The target is a DUF4315 family protein from Bacillota, and the sequence used here may be only one domain of it. The binder is an 89-residue minibinder. Every structure and every outcome below is a computed prediction, not a laboratory measurement, so whether any of these designs really binds is unknown.

Target sequence: MARMKSIKSIDEKIAETEMKLQKLKERCDKAAQELDQLYTEKKKMEDMELLNAIHKSTRSKAEILAFLESRA

Starting binder sequence: SSSSLSPAQVEATLADLADAQAEVLAEIIYLINAGADPDVVLSSLRVLRRALKRTIRTAERMPGGNEEAIRRMKADLRETESLIARVEQ

Computed backbone of the complex, before any changes:
Amino acid sequence: MARMKSIKSIDEKIAETEMKLQKLKERCDKAAQELDQLYTEKKKMEDMELLNAIHKSTRSKAEILAFLESRA
Amino acid sequence: SSSSLSPAQVEATLADLADAQAEVLAEIIYLINAGADPDVVLSSLRVLRRALKRTIRTAERMPGGNEEAIRRMKADLRETESLIARVEQ
Repeated sequence: MARMKSIKSIDEKIAETEMKLQKLKERCDKAAQELDQLYTEKKKMEDMELLNAIHKSTRSKAEILAFLESRA
Repeated sequence: SSSSLSPAQVEATLADLADAQAEVLAEIIYLINAGADPDVVLSSLRVLRRALKRTIRTAERMPGGNEEAIRRMKADLRETESLIARVEQ
């Protein structure tokens, strides 16, 4: 169909497109919010894992030093 | 606490957004070819451009997200920008 459809049909398509755009905007906003929350949670877990590794390393170093001293 | 989105859920979410954006772009192209008012077309393209830019930016922060969806959305962004330039002239 190379010719423009009736004016009524175009107006209906405009309204449908505007509605889909609004829904798309809402979906993108929601997805961005959910993905931002996921990124924040992942970073928080990584920070906790680093802190825990530091605490384990500190205790392990003390244990190693105690072991070496007992051998002297 | 548990994160609600698995890597598969992130992948599917991005694919679904890319599909929805592509559908809207195709409908705007139909309106252009049907001779719709340029002001309506430009308004719609600009909203879509913003949605594409925001979604791409968010998706690029997610390691292991959906590289194919990102490539698709970037291609659609380029076409959307090209259409805006064409309609403005």

The site lies on helical stretches of the target between I10 and K42. Nonpolar residues such as I14, L21, L24, L35 and L38 offer greasy surface. Around them sit charges of both signs: K13, K20, K25 and R27 are positive, while E18, D29, E34 and D36 are negative. The binder meets this surface with two helices and nearby loops. Each step below is compared with the working design, the best one so far.

## Step 1: E23D

Q: What happens when E23, on binder helix 1, is shortened to aspartate by the mutation E23D?

A: Predicted affinity stays about the same, so the working design keeps E23. Glutamate forms a salt bridge with the target's K20, and aspartate forms it too. The likely reason for the tie is that both side chains carry the negative charge that suits this lysine.

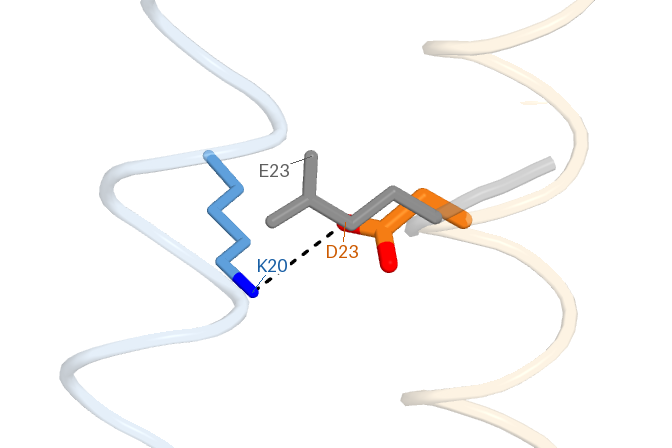
Close-up of E23D beside the target's K20, with the old side chain in gray, the new one in orange and the target's residue in blue. Each close-up shows one of several predicted models, with close polar atoms joined by dashes; the discussion ignores those that don't recur across predictions.

## Step 2: M62Q

Q: Binder residue 62 sits in a loop after helix 2. What does the mutation M62Q do there?

A: It is predicted to strengthen binding, and Q62 joins the working design. Methionine packs against the target's L38. Glutamine instead packs against L35 and hydrogen-bonds to that residue's backbone. A polar side chain can make such a bond and methionine's cannot, which probably accounts for the gain.

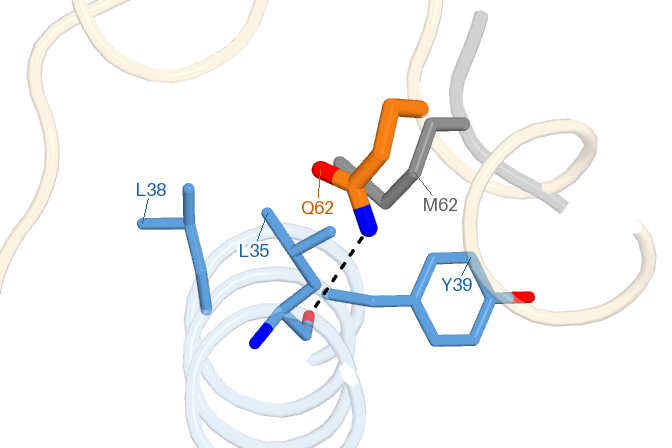
Close-up of M62Q near the target's L35, L38 and Y39.

## Step 3: T58I

Q: T58 is on binder helix 2. How does the mutation T58I fare?

A: It ranks far lower, and T58 stays. Both side chains pack against the target's A32 and L35, so the direct contacts look alike. Elsewhere V40 gains packing on I14, but A51 loses its contact with C28 and Q62 loses its hydrogen bond to the backbone of L35. One inference is that a bulkier, wholly nonpolar side chain suits this spot poorly, with the charged D36 close by.

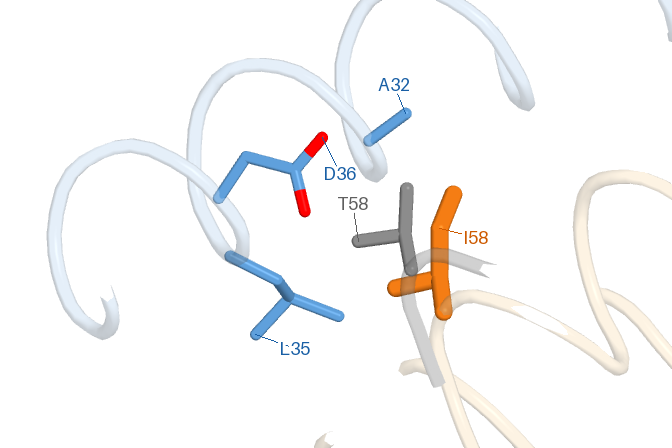
Close-up of T58I near the target's A32, L35 and D36.

## Step 4: S44M

Q: Also on binder helix 2, S44 becomes methionine in the mutation S44M. What follows?

A: Predicted affinity rises, and M44 is carried forward. Serine only grazes the target's L21, whereas methionine packs against I14, T17, E18 and L21. A nonpolar side chain probably suits this largely greasy patch better than a small polar one.

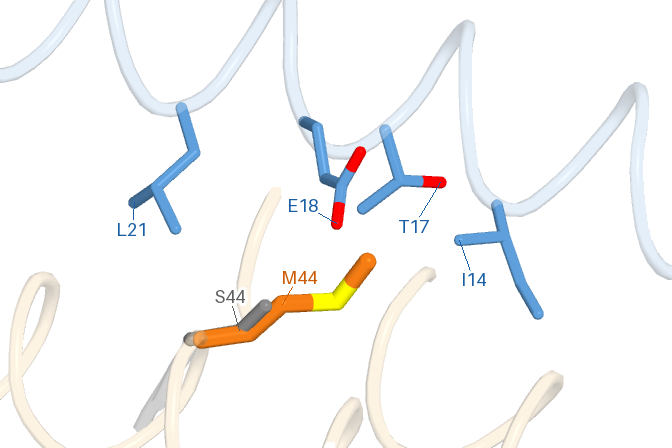
Close-up of S44M over the target's I14, T17, E18 and L21.

## Step 5: A20E

Q: On binder helix 1, what does the mutation A20E change?

A: The ranking hardly moves, and A20 remains. Alanine lightly touches the target's L24 and R27. Glutamate packs against both and adds a salt bridge with R27. The charges match, yet the contacts do not explain why this brings no predicted gain.

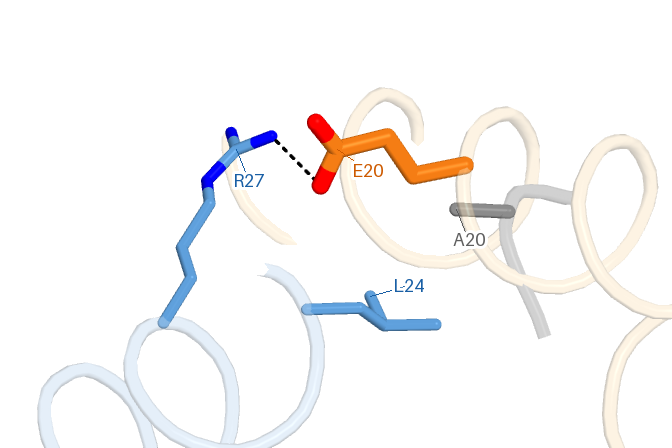
Close-up of A20E beside the target's L24 and R27.

## Step 6: A51V

Q: A51 is on binder helix 2. What if it grows slightly, by the mutation A51V?

A: The mutation is predicted to be harmless but no improvement, so A51 stays. Alanine packs against the target's C28; valine keeps that contact and adds K25. The modest increase in nonpolar bulk seems to be tolerated.

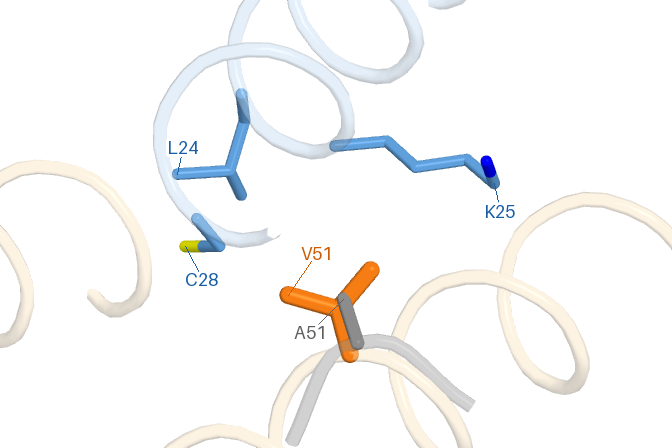
Close-up of A51V near the target's L24, K25 and C28.

## Step 7: V40R

Q: Can V40, on binder helix 2, take a positive charge through the mutation V40R?

A: It can, with predicted affinity about level; V40 is kept for now. Valine packs against the target's I14. Arginine does the same and gains a salt bridge with E18, while M44 loses its packing on I14. That loss may offset the new charge pairing.

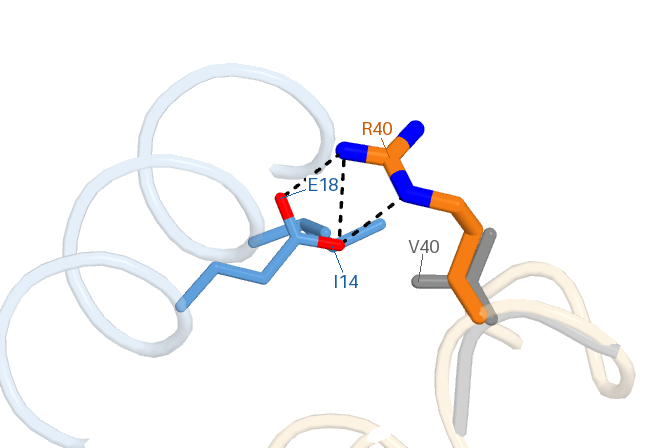
Close-up of V40R near the target's I14 and E18, with the old binder laid onto the new pose.

## Step 8: V40R, T58S, R61K

Q: What if V40R returns together with two other helix 2 mutations, T58S and R61K?

A: The trio ranks higher, and all three mutations enter the working design. R40 again packs against the target's I14 and pairs with E18, and M44 again loses I14. S58 keeps T58's packing on A32 and L35, and adds hydrogen bonds to D36 and to the backbone of A32. K61 retains R61's salt bridge with D36 and packing on Y39. The new polar contacts at S58 may contribute, but the step does not separate the three mutations.

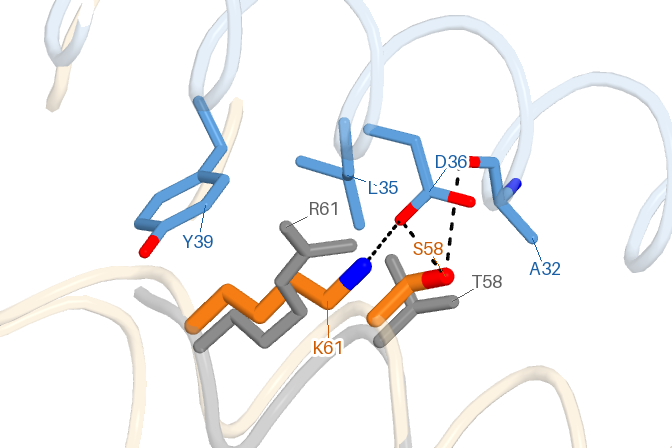
Close-up of T58S and R61K near the target's A32, L35, D36 and Y39.

## Step 9: L5M, M44A, V47L

Q: Three nonpolar residues are exchanged for other nonpolar ones: L5M in a loop, and M44A and V47L on helix 2. What is the result?

A: Predicted affinity is essentially unchanged, and none of the three is adopted. M5, like L5, makes only slight contact with the target's E34, L35 and L38. A44 gives up packing on T17, E18 and L21, keeping a light touch on L21. L47 holds V47's packing on L21 and K25. Elsewhere, A51 gains K25 and A36 loses I14. Keeping all three positions nonpolar may be why the ranking holds, though effects could also cancel.

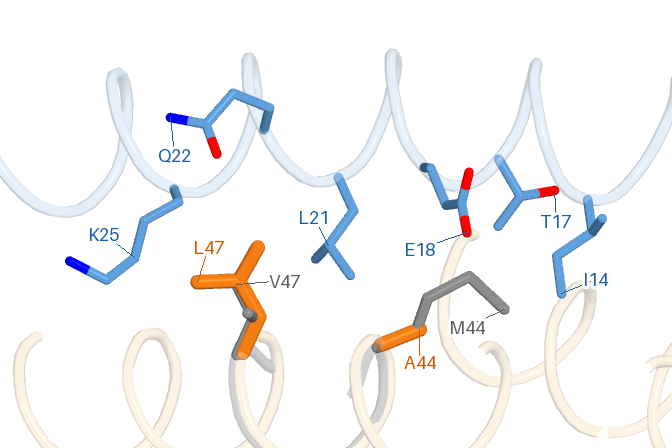
Close-up of M44A and V47L near the target's I14, T17, E18, L21, Q22 and K25.

## Step 10: A20Y, A36M, D37I

Q: What do A20Y on helix 1 and the loop mutations A36M and D37I do together?

A: This combination is predicted to weaken binding, so the working design stands. The binder's A20 lightly touches the target's L24 and R27; Y20 packs against K20, K23, L24 and R27 and hydrogen-bonds to the backbone of the target's K20. M36 adds I10 to A36's packing on I14, while I37 loses D37's faint contact with I14. Meanwhile L17 and Q21 lose C28, and S58 loses its bond to the backbone of A32. Larger side chains may disturb neighboring contacts, but no single mutation can be blamed.

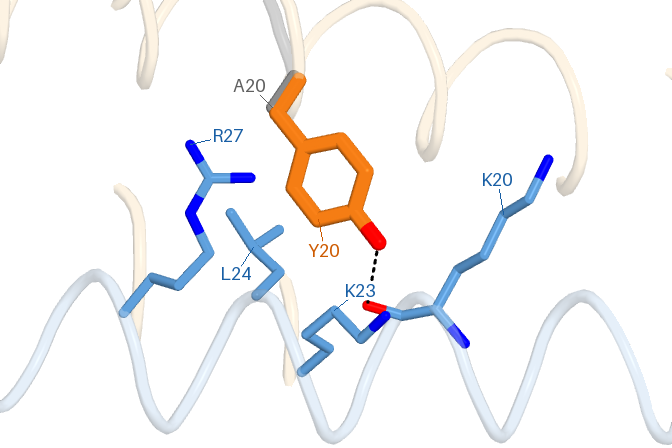
Close-up of A20Y near the target's K20, K23, L24 and R27.

## Step 11: R50K

Q: R50 is on binder helix 2. What does the mutation R50K do?

A: It ranks about equal, and R50 stays. Arginine has no steady contact with the target, while lysine packs against K25. Two positive charges side by side are unlikely to help each other, which may be why the added contact brings nothing.

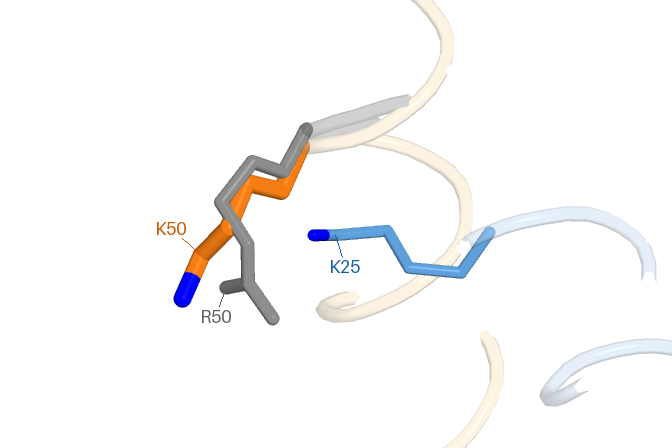
Close-up of R50K near the target's K25.

## Step 12: E23W, L31I, T55W

Q: What if two tryptophans and an isoleucine come in together, as E23W and L31I on helix 1 and T55W on helix 2?

A: Predicted affinity falls sharply, and all three are dropped. W23 loses E23's salt bridge with the target's K20 and scarcely touches it. I31 keeps L31's packing on K13, I14 and T17. W55 packs against A31, A32 and L35, where T55 only brushed C28. E27 gains packing and a salt bridge with K13, and A51 gains K25, but V24 loses K20 and S58 loses its bond to the backbone of A32. Uncharged tryptophan cannot replace glutamate's charge pairing, a plausible part of the loss, though the mutations are not separated.

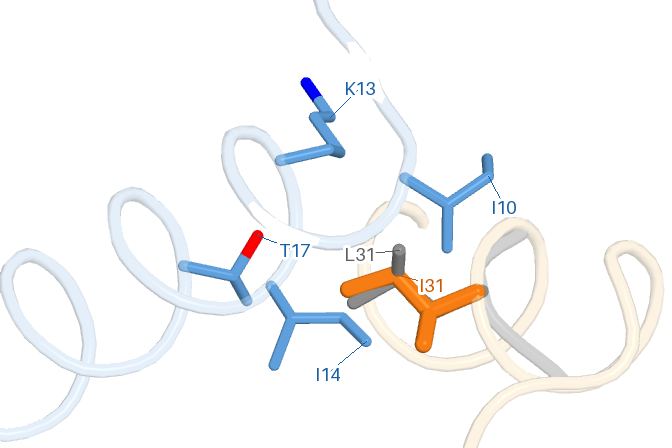
Close-up of L31I near the target's I10, K13, I14 and T17.

## Step 13: A51Y

Q: How does position 51, on binder helix 2, take a large aromatic ring in the mutation A51Y?

A: The mutation is predicted to be harmful, and A51 is retained. Tyrosine keeps alanine's packing on the target's C28 and adds K25, while E27 gains K13. In exchange, Q21 loses C28, V47 loses K25, and S58 loses its hydrogen bond to the backbone of A32. The ring is probably too large for this place.

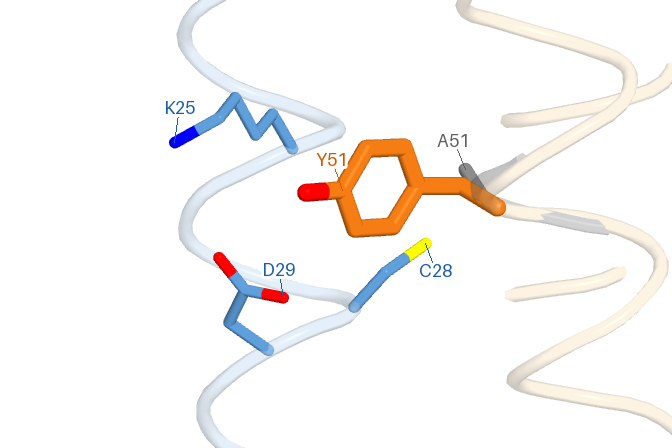
Close-up of A51Y near the target's K25, C28 and D29.

## Step 14: S3I

Q: Near the start of the binder, in a loop, what does the mutation S3I do?

A: Nothing much: the ranking is about the same, and S3 stays. Serine just touches the target's E34, and isoleucine packs against it. A nonpolar side chain has little to offer a charged glutamate, which may explain the tie.

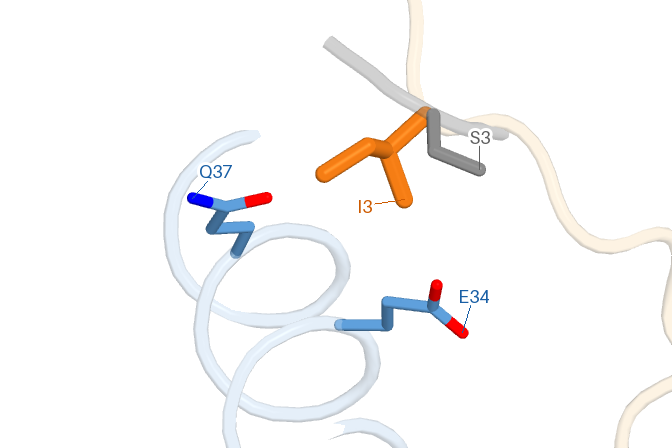
Close-up of S3I near the target's E34 and Q37.

## Step 15: L5I

Q: In the same loop, what follows from the mutation L5I?

A: It is predicted to be harmless, with no real gain, so L5 remains. Leucine lightly touches the target's E34, L35 and L38; isoleucine packs against E34 and L38. The two side chains are alike in size and polarity, which fits the unchanged ranking.

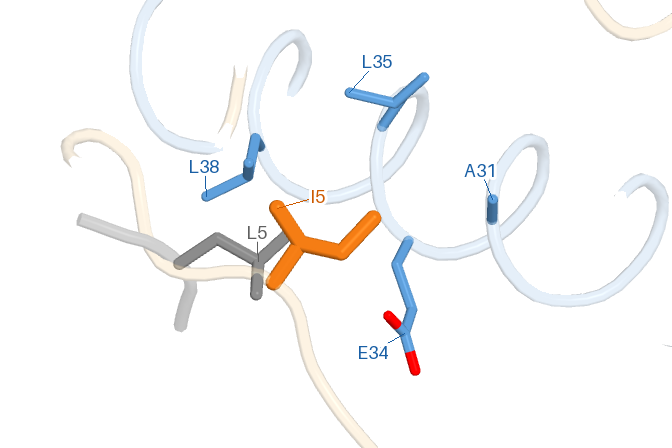
Close-up of L5I near the target's A31, E34, L35 and L38.

## Step 16: L14F, E27D, S58T

Q: What do L14F and E27D on helix 1 do alongside S58T on helix 2?

A: Together they rank lower, and none is kept. F14 packs against the target's L35, which L14 only skimmed. D27 keeps E27's salt bridge with K20 but loses its packing there and its hydrogen bond to T17. T58 still packs against A32 and L35 but loses both of S58's hydrogen bonds, and Q62 loses its contacts with L35. Fewer polar contacts may explain the drop, with the shares of the three mutations unknown.

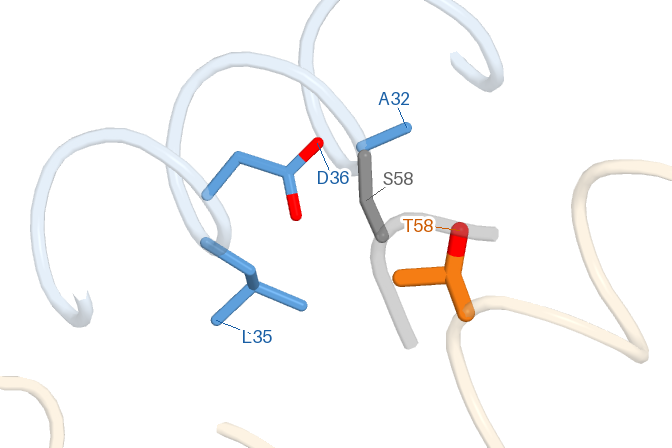
Close-up of S58T near the target's A32, L35 and D36.

## Step 17: M44S, S58T, Q62M

Q: What if three positions return to their starting residues, through M44S and S58T on helix 2 and Q62M in the loop?

A: Predicted affinity decreases, and the working design keeps M44, S58 and Q62. S44 only skims the target's E18 and L21, losing M44's packing there and on T17. T58 loses the hydrogen bonds to D36 and the backbone of A32 but still packs on A32 and L35. M62 trades Q62's packing and backbone hydrogen bond at L35 for packing on L38 and Y39. A36 also loses I14. Lost nonpolar packing and lost hydrogen bonds both fit the decline, but cannot be weighed separately.

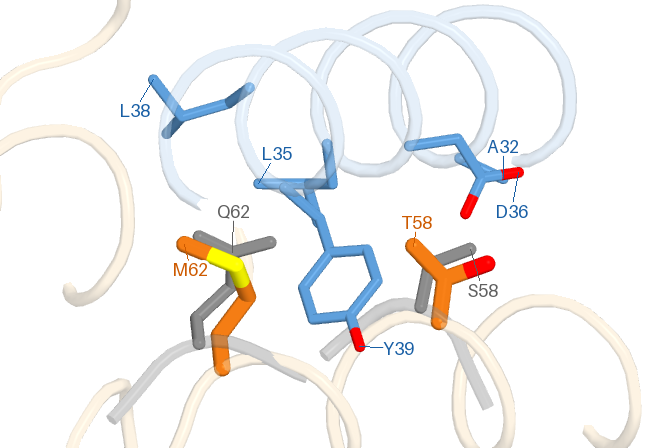
Close-up of S58T and Q62M near the target's A32, L35, D36, L38 and Y39.

## Step 18: R40S

Q: What does the mutation R40S do on binder helix 2?

A: The predicted change is negligible, and R40 stays. Arginine packs against the target's I14 and pairs with E18; serine merely touches I14. The salt bridge with E18 therefore seems to add little overall.

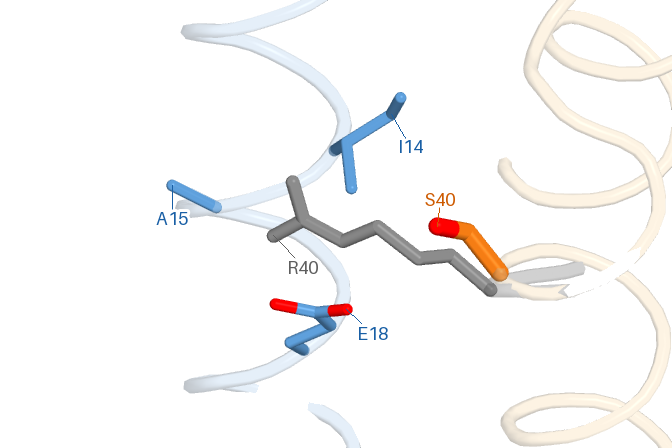
Close-up of R40S near the target's I14, A15 and E18.

## Step 19: E27N

Q: On binder helix 1, what if E27 loses its charge through the mutation E27N?

A: Binding is predicted to be about as strong as before, and E27 stays. Glutamate packs against and pairs with the target's K20 and hydrogen-bonds to T17; asparagine only packs against T17. E23 still pairs with K20, which may make a second negative charge there dispensable.

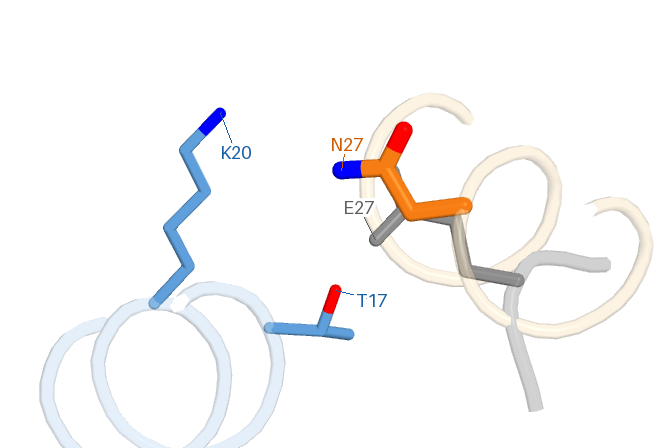
Close-up of E27N near the target's T17 and K20.

## The final design

The best design overall is the one reached in step 8. It carries V40R, S44M, T58S, R61K and M62Q, and ranks far higher than the starting design.

Final binder sequence: SSSSLSPAQVEATLADLADAQAEVLAEIIYLINAGADPDRVLSMLRVLRRALKRTIRSAEKQPGGNEEAIRRMKADLRETESLIARVEQ

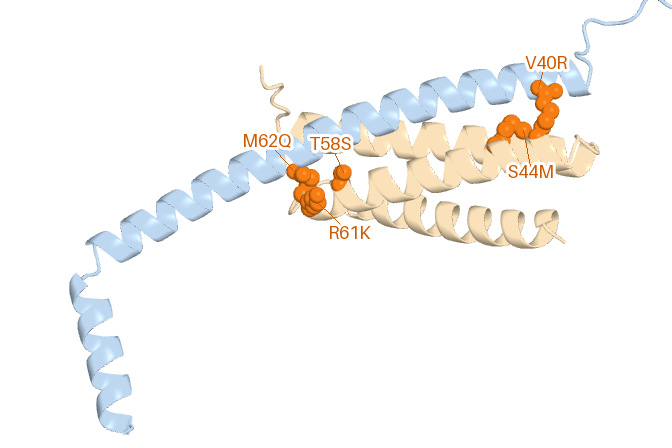
The whole final complex, with the target in pale blue, the binder in pale orange and the side chains that differ from the start as orange spheres.

## What this target wants from a binder

The predictions favor a nonpolar core with polar contacts at its edge. On helix 1, V10, L17, V24 and L31 pack along the target from L35 to K13; on helix 2, V47 and L48 meet L21. Most of these were never varied alone, so their importance is inferred from their contacts. Position 44 favors a nonpolar side chain: methionine outranks serine, though alanine holds level within a combination.

Position 58 favors something small and polar. Isoleucine is strongly disfavored, and serine appears in the best design, although its advantage over threonine was seen only in combinations. At position 62, glutamine is favored for its hydrogen bond to the backbone of L35.

Charge should complement the target. A negative side chain at 23 suits K20, and either acid serves. K61 pairs with D36 and R54 with D29, though R54 was never tested. Not every salt bridge pays: position 40 tolerates valine, arginine or serine, and position 27 tolerates asparagine.

What to avoid is bulk where space seems short. Position 51 accepts valine but not tyrosine, and the combinations that brought large aromatics to positions 20, 23 and 55 ranked lower, without showing which mutation was at fault. More contacts alone do not promise stronger predicted binding.